The target is a small Sphingomonas protein containing a DUF6894 domain. The site in question combines one face of a helix with the neighbouring strands and loops, offering a mix of aromatic, aliphatic and polar side chains.

Target sequence: MLRYFFYIRDGQTFVDLQGTELADIHAAKREAVQFAGHLLSDQPDTAWDGTKWVLRVTDANDLTLFSLTFFATDGAVNCH

The binder was a nanobody of 112 residues, numbered here sequentially rather than by an antibody scheme.

Starting sequence: EVQLVESGGGLVQAGGSLRLSCVASGITLSGLYLAWYRQPPGNERDWVATIFNNIILYADSVKGRFTVSRDNAKNTLYLQMNSLEPEDTATYYCWDGTNKIWGQGTLVTVSS

Predicted starting complex, target first:
Amino acid sequence: MLRYFFYIRDGQTFVDLQGTELADIHAAKREAVQFAGHLLSDQPDTAWDGTKWVLRVTDANDLTLFSLTFFATDGAVNCH
Amino acid sequence: EVQLVESGGGLVQAGGSLRLSCVASGITLSGLYLAWYRQPPGNERDWVATIFNNIILYADSVKGRFTVSRDNAKNTLYLQMNSLEPEDTATYYCWDGTNKIWGQGTLVTVSS
């Protein structure tokens, strides 16, 4: 069991002060994807505010173990 | 049949504490994406805190003052609110983001 810390930056900062014990990094990645899916579904406008949505996962020493990045762009249009 | 019922709201002076409860019936809270939201008078609903499995996140405005917990034996989600400020005045809602179910809300009023 290792303790994993989850952080989100997309114009609103979410800080995980408590951390989560999970069996291994594969479990942490599964939790991260499931959590990100729910959070984006819950706050769908965050994908369109013009910045990357990044879920960063660290160990207890603030070492980044992996991150998820969600990025939405408008289609190209011809300007006059 | 599925219901989330919030309770524990009330009038409290600034600096005070309240503990909100959200009791679920018809569903089991374990494993669900659950959140607390609040709607200040005349404003939009704002996110407060989220719990998913053992992942807990807080909005910056409540971080260090509010604590979310879940008691699976009682099928209840809690929000412990300490060091309350007048800006915390709102109707607080329990949200099940997995099944897309809102509670009916409980009013918290913080007086100066």

All structures and outcomes below were computed, and none has been tested in the lab. Each mutant was built from and compared with the parent, meaning the best design up to that point.

At the start, the binder's CDR2 lay against the target's helix and strands, with its Asn53 hydrogen bonding to the target's Glu31. The binder's Tyr33 in CDR1 and Trp95 in CDR3 met the helix around the target's Asp42.

The first mutant combined L57Y and G97T. The binder's Leu57 rested against the target's Ile8, Phe14 and Phe35, while Gly97 in CDR3 grazed the target's His38. Under this pair, the predicted affinity moved downward. No reliable pose emerged. Tyrosine may have fitted the hydrophobic patch poorly, but the threonine could also have been responsible.

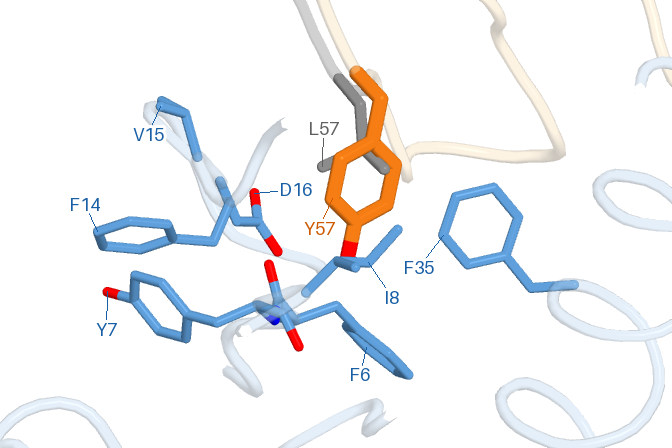
L57Y near the target's Ile8, Phe14 and Phe35, with the old side chain in gray, the new one in orange and target residues in blue. Throughout, dashed lines are the polar contacts of just the one model drawn; some don't hold up in repeat predictions, and the text doesn't count them.

N53K replaced the CDR2 asparagine that hydrogen bonded to the target's Glu31. This mutant was predicted to preserve affinity. The lysine formed a salt bridge with Glu31 and a hydrogen bond to the target's Gln34. Such pairings often gain little at a surface, where water competes for the charges. The parent kept Asn53.

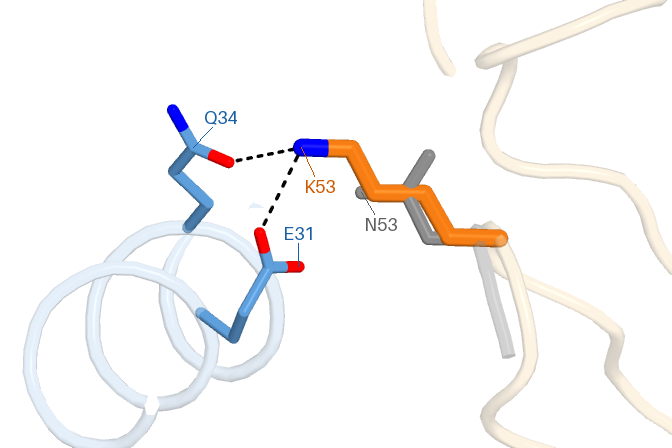
N53K with the target's Glu31 and Gln34.

Next came F52Y with K100R. The binder's Phe52 leaned on the target's Gln34 and Phe35, and Lys100 in CDR3 just reached the target's Ser41. Predicted binding stayed put. Tyr52 hydrogen bonded to the target's Glu31 and Gln34 and lay against Phe35 and His38, while Arg100 hydrogen bonded to Ser41. The added polar contacts brought no clear benefit, and neither change was kept.

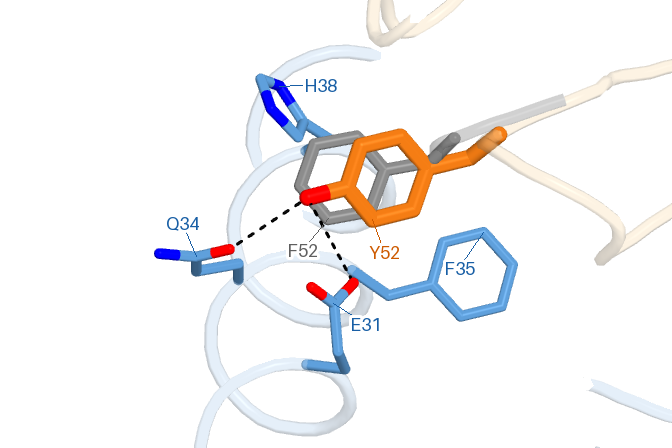
F52Y beside the target's Glu31, Gln34, Phe35 and His38.

F52Y was then paired with L57F, altering two binder residues that both touched the target's Phe35. With these changes, the modelled association seemed to hold. The pose was uncertain, however, so this was weak evidence that a ring fitted at position 57. The parent remained the same.

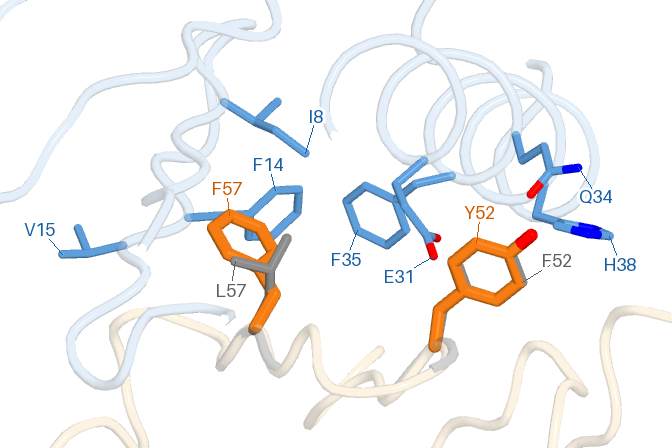
L57F and F52Y laid onto the earlier design's pose, near the target's Ile8, Phe14, Gln34 and Phe35.

Another mutant joined F52N to I55F. The binder's Phe52 sat against the target's helix, and Ile55 touched the target's Phe6 and Phe35. Here the computed affinity moved downward, and the binder could not be placed with confidence. Losing the ring at 52 or crowding the space at 55 could each have disturbed the fit around Phe35.

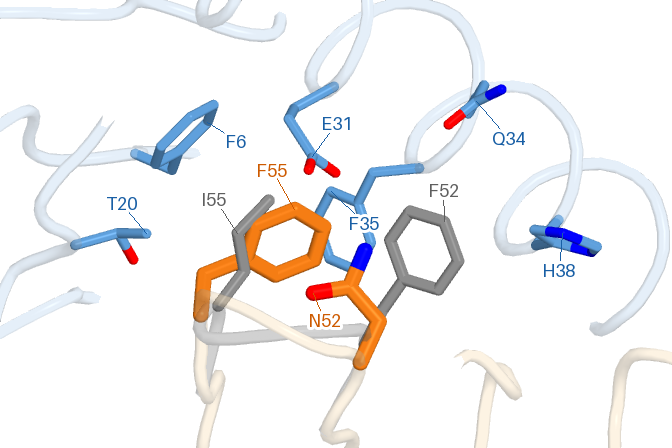
I55F and F52N laid onto the earlier design's pose, near the target's Phe6, Gln34 and Phe35.

N54T and A59L both fell in CDR2. Asn54 rested on the target's Thr20, and Ala59 had no lasting contact. This mutant was predicted to enhance affinity greatly. Thr54 hydrogen bonded to Thr20 and made backbone hydrogen bonds involving the target's Gln18 and Thr20, while Leu59 reached the target's Gln12 and Phe14. The binder's framework Trp47 also gained contact with the target's Ile8 and Leu39, and Leu57 with the target's Phe6.

A polar anchor at one end of this stretch and a larger hydrophobic side chain at the other plausibly seated it better, though their shares could not be separated. The mutant became the parent.

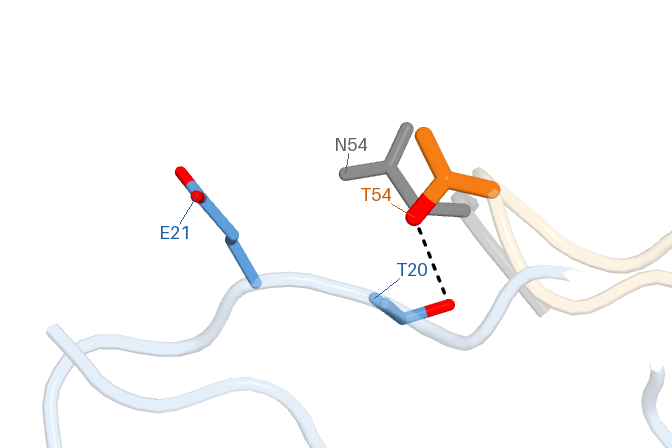
N54T beside the target's Thr20 and Glu21.

I56P and L57I changed the middle of that stretch. The binder's Ile56 skimmed the target from Val15 to Gln18, while Leu57 now touched the target's Phe6, Ile8, Phe14, Asp16 and Phe35. Predicted binding went down sharply, with no dependable pose. Proline removes a backbone hydrogen bond donor, and isoleucine branches closer to the backbone than leucine does. Either might have spoiled the fit.

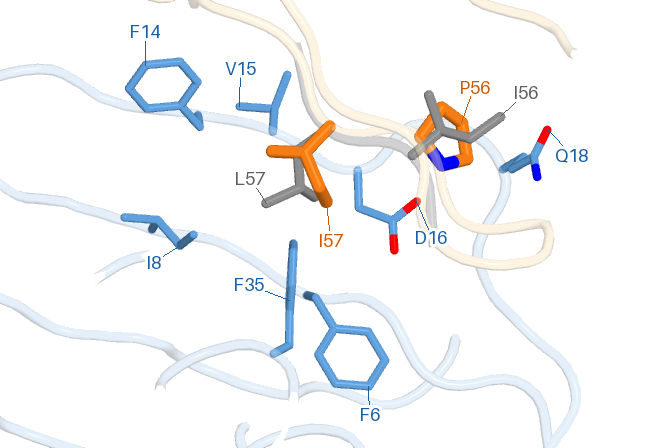
L57I and I56P laid onto the earlier design's pose, near the target's Phe6, Ile8, Phe14, Val15 and Phe35.

Y58S altered a binder residue whose backbone hydrogen bonded to that of the target's Val15 and whose ring lay on the target's Leu17. With Y58S, the modelled association seemed to deteriorate. The backbone bond survived, and the binder's Asp60 gained contact with Val15, but the Leu17 contact disappeared, as did the one between the binder's Trp47 and the target's Ile8. The ring apparently contributed something that backbone pairing could not replace.

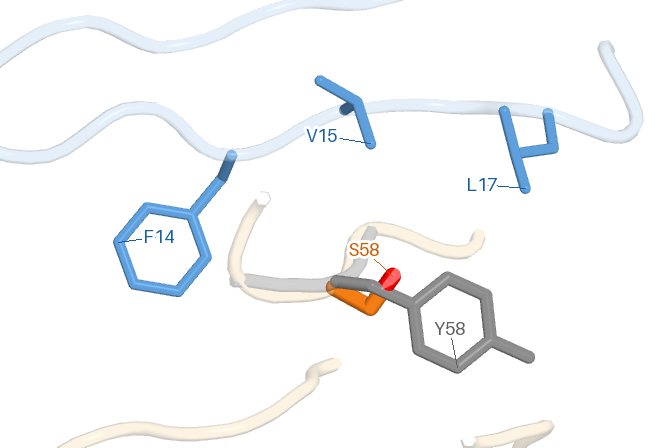
Y58S with the target's Phe14, Val15 and Leu17.

Y33F was tried with I55S. The binder's Tyr33 touched the target's Phe35, His38 and Leu39 and hydrogen bonded to Asp42, while Ile55 met the target's Phe6 and Phe35. Under these changes, the predicted affinity moved far downward, and the pose became unreliable. The pair removed both a hydroxyl and a hydrophobic side chain, so the cause was ambiguous.

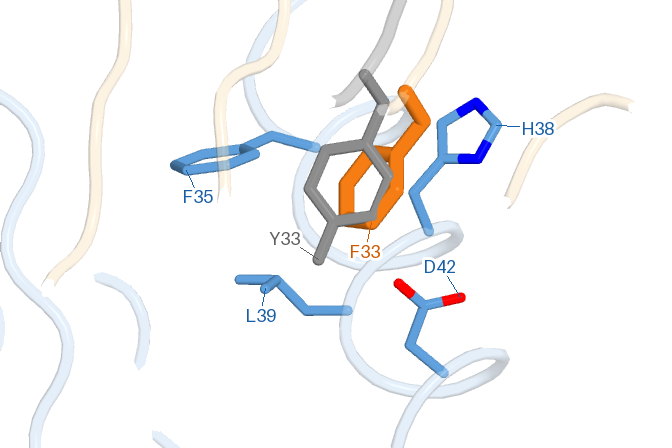
Y33F near the target's Phe35, His38, Leu39 and Asp42.

Y33T then changed the same tyrosine alone, putting a short side chain where the ring had reached across the target's helix to Asp42. This mutant was predicted to preserve affinity. Thr33 touched and hydrogen bonded to the target's His38, giving up the other contacts. The Asp42 bond therefore looked dispensable, at least with this substitute, which cast suspicion on I55S in the previous mutant. Tyr33 stayed in the parent.

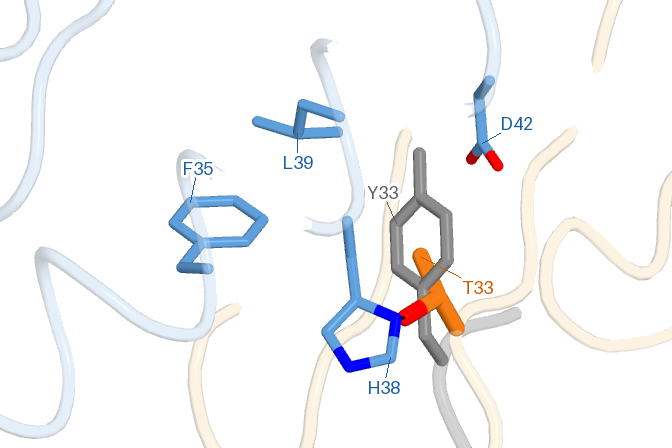
Y33T near the target's Phe35, His38, Leu39 and Asp42.

F52D came with I55F. In this parent, Phe52 lay along the target's Glu31, Gln34, Phe35 and His38, and Ile55 still met the target's Phe6 and Phe35. Computed binding went down steeply, without a trustworthy pose. Aspartate would bring a negative charge near Glu31 while removing the ring. Yet I55F was shared with the earlier F52N mutant and could have contributed to both losses.

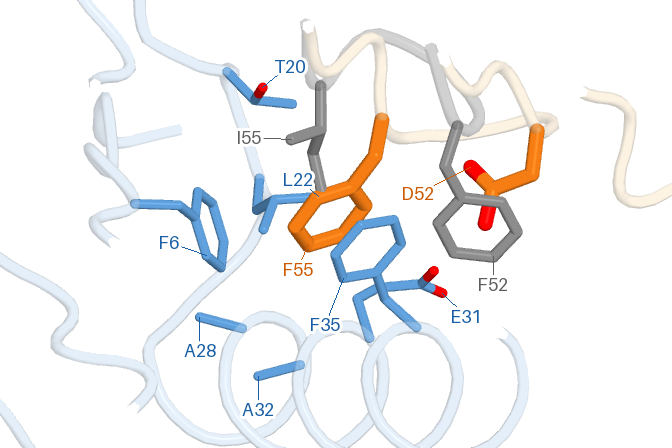
I55F and F52D near the target's Phe6, Thr20, Glu31 and Phe35.

I56V and L57T shortened the binder's lightly engaged Ile56 and replaced Leu57 in the patch around the target's Phe6, Ile8, Phe14 and Phe35. With this pair, the modelled association seemed to deteriorate badly. The placement was again uncertain. Since isoleucine to valine is a mild change, the likelier cause was a small, polar threonine among those hydrophobic residues.

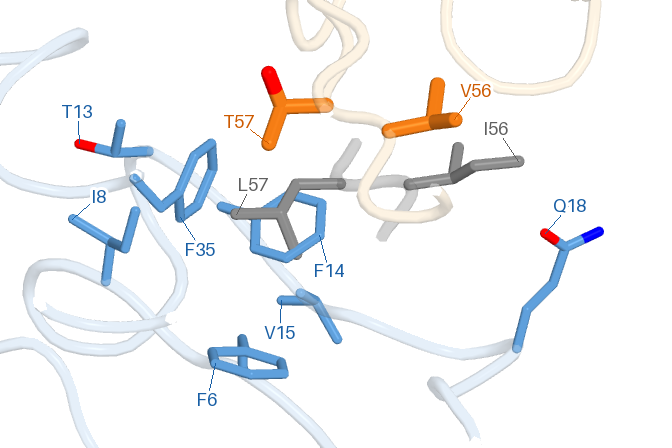
L57T and I56V near the target's Phe6, Ile8, Phe14, Val15 and Phe35.

F52Y returned, this time with W95Y. The binder's Phe52 lay along the target's helix, and Trp95 touched and hydrogen bonded to the target's Asp42. Under these changes, the predicted affinity moved upward. Tyr52 lay against the target's Gln34, Phe35 and His38, and Tyr95 kept both kinds of contact with Asp42. Such similar contacts did not explain the gain. F52Y had appeared in neutral pairs before, hinting at W95Y, but neither change was tested alone. Both entered the new parent.

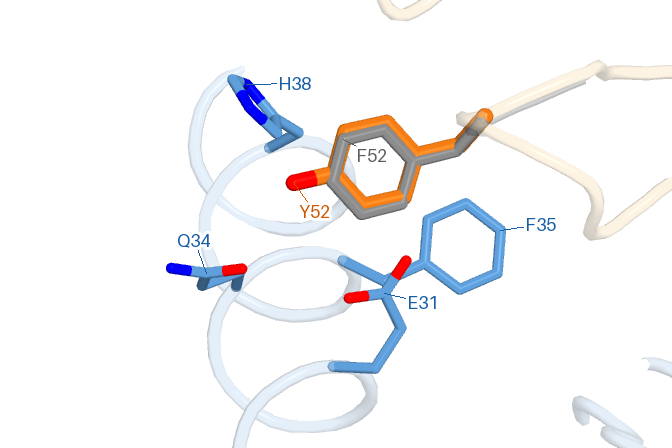
F52Y with the target's Glu31, Gln34, Phe35 and His38.

The next mutant carried Y33R and L57F. Tyr33 touched the target's His38 and Leu39 and hydrogen bonded to Asp42, while Leu57 occupied its usual hydrophobic patch. This mutant was predicted to lower affinity greatly, and no convincing pose was found. Because L57F had earlier been part of a neutral, if uncertain, pair, the long, charged arginine was at least as plausible a cause.

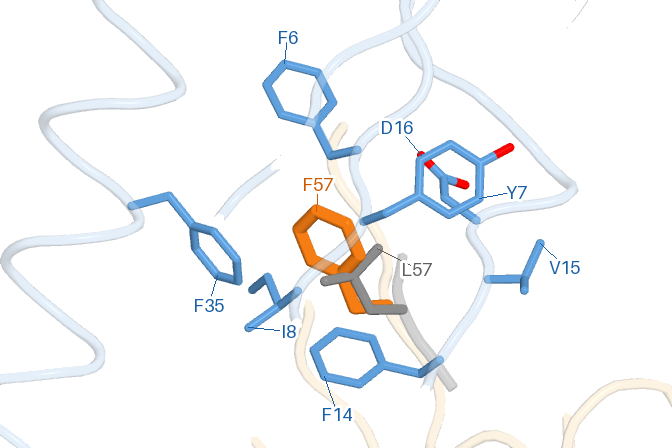
L57F near the target's Phe6, Ile8, Phe14, Asp16 and Phe35.

T54N and L59A restored two starting residues. Thr54 had been hydrogen bonding to the target's Thr20, and Leu59 touching the target's Gln12 and Phe14. Predicted binding went down markedly, and the pose lost its definition. This supported the value of Thr54 and Leu59 as a pair, still without separating them.

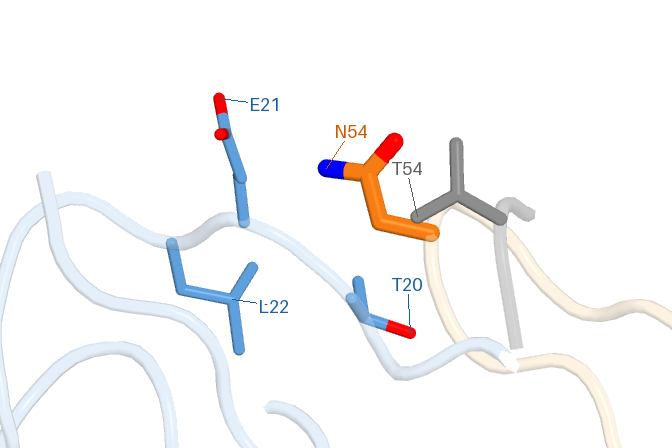
T54N beside the target's Thr20, Glu21 and Leu22.

Y33H was a single change to the binder tyrosine that met the target's His38, Leu39 and Asp42. With Y33H, the modelled association seemed to improve. His33 lay against His38 and Asp42 and hydrogen bonded to the latter. The binder's Tyr37 gained contact with the target's Gln43, and its Lys100 bonded to the backbone of the target's Ser41, although Tyr95 lost its hydrogen bond to Asp42. The smaller polar ring may have let this end of the helix settle closer. This mutant became the parent.

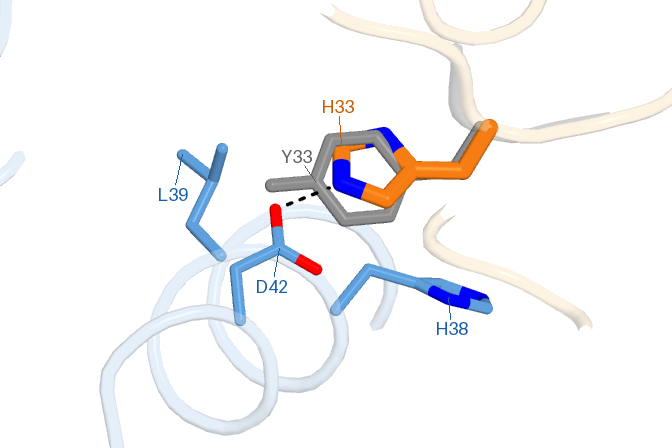
Y33H with the target's His38, Leu39 and Asp42.

L32N was combined with G97H. The binder's Leu32 in CDR1 had no steady contact, and Gly97 only brushed the target's Asp42. Under this pair, the computed affinity moved downward. Asn32 stayed off the target, while His97 touched and hydrogen bonded to Asp42. Meanwhile, the binder's His33 lost its hold on Asp42, and Tyr37 left the target's Gln43. The new histidine may have displaced a better arrangement, though L32N could have affected its own loop.

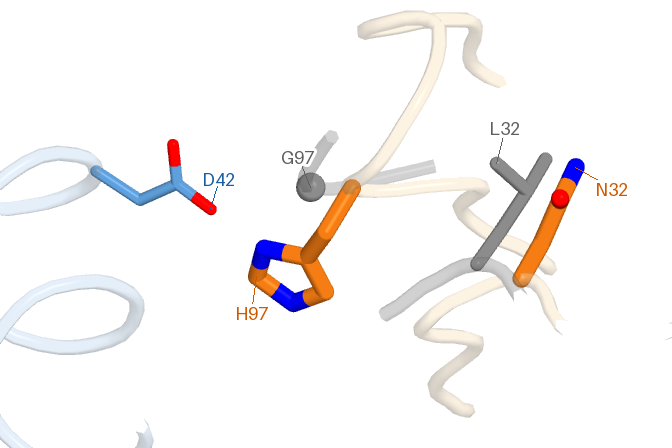
G97H and L32N with the target's Asp42.

G97H also appeared with I56H, changing the glycine near the target's Asp42 and the isoleucine that skirted the target's Val15 to Gln18. This mutant was predicted to lower affinity substantially. His56 hydrogen bonded to Gln18 and His97 to Asp42. However, the binder's His33 no longer nestled against Asp42, Tyr37 again left the target's Gln43, and Thr50 left the target's Phe35. The new bonds appeared to come at the expense of existing packing.

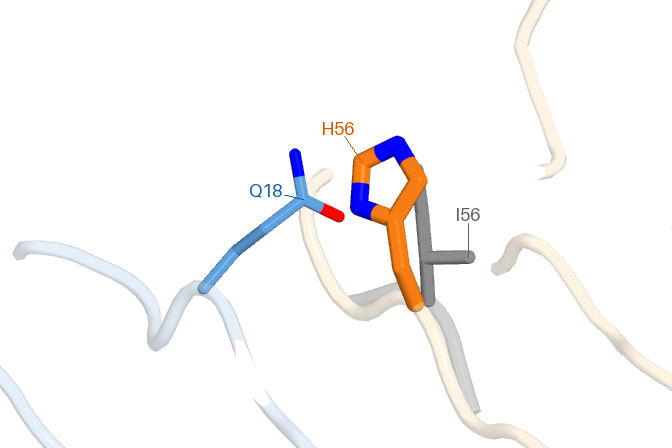
I56H beside the target's Gln18.

I56H was also tried alone, replacing that same loosely contacting isoleucine. Predicted binding stayed put. His56 rested against the target's Gln18, while the binder's Tyr52 lost contact with the target's Gln34, and its Tyr58 and Lys63 with the target's Leu17. This pointed to G97H, alone or in combination, as the source of the previous loss. The change was not kept.

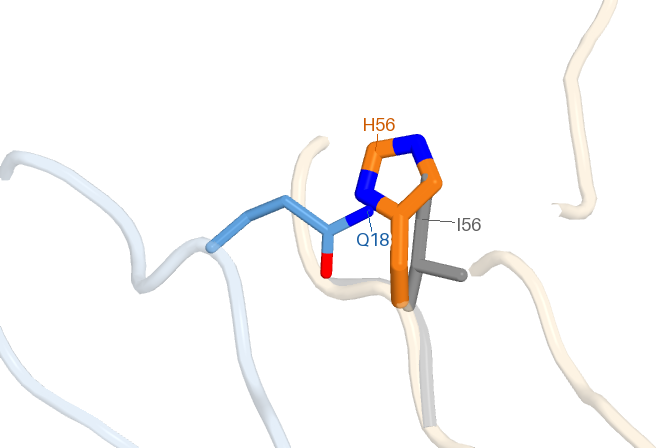
I56H as a single change, with the target's Gln18.

The best design overall was the Y33H mutant, which also carried F52Y, N54T, A59L and W95Y. It was predicted to bind far better than the starting nanobody, with a confidently modelled interface.

Final sequence: EVQLVESGGGLVQAGGSLRLSCVASGITLSGLHLAWYRQPPGNERDWVATIYNTIILYLDSVKGRFTVSRDNAKNTLYLQMNSLEPEDTATYYCYDGTNKIWGQGTLVTVSS

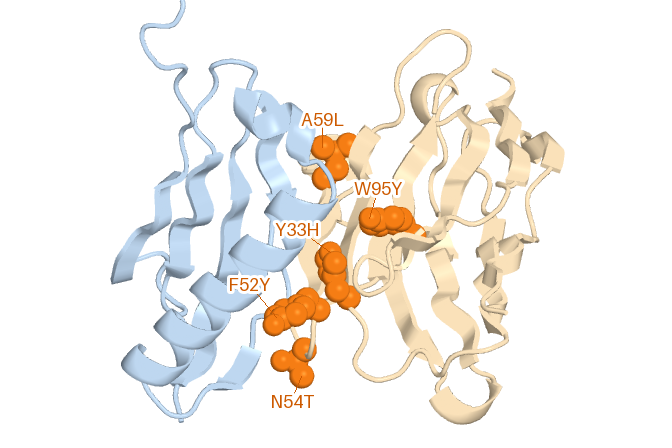
The final complex, with the target in pale blue, the binder in pale orange and side chains that differ from the start as orange spheres.

For this target, the predictions favor a binder whose CDR2 covers the hydrophobic patch formed by the target's Phe6, Ile8, Phe14 and Phe35. The binder's Ile55 and Leu57 filled that patch, flanked by Trp47 and an aromatic ring at 52. Threonine at 54 and leucine at 59 were favored together, the former bonding to the target's Thr20 and the latter covering Gln12 and Phe14. At 58, a tyrosine over the target's Leu17 did better than serine, even with the backbone pairing to Val15 intact.

Around the target's His38 and Asp42, the predictions favor a compact polar ring, histidine, at binder position 33, with tyrosine at 95 and glycine left at 97. Positions 53 and 56 each tolerated a substitute without gaining from it. The changes to avoid, with the caveat that all were tried in pairs, were replacing Ile55 or Leu57, putting a small polar or acidic residue at 52, and enlarging Gly97. Extra hydrogen bonds and salt bridges did not by themselves improve predicted binding, and appeared costly when they displaced contacts already in place.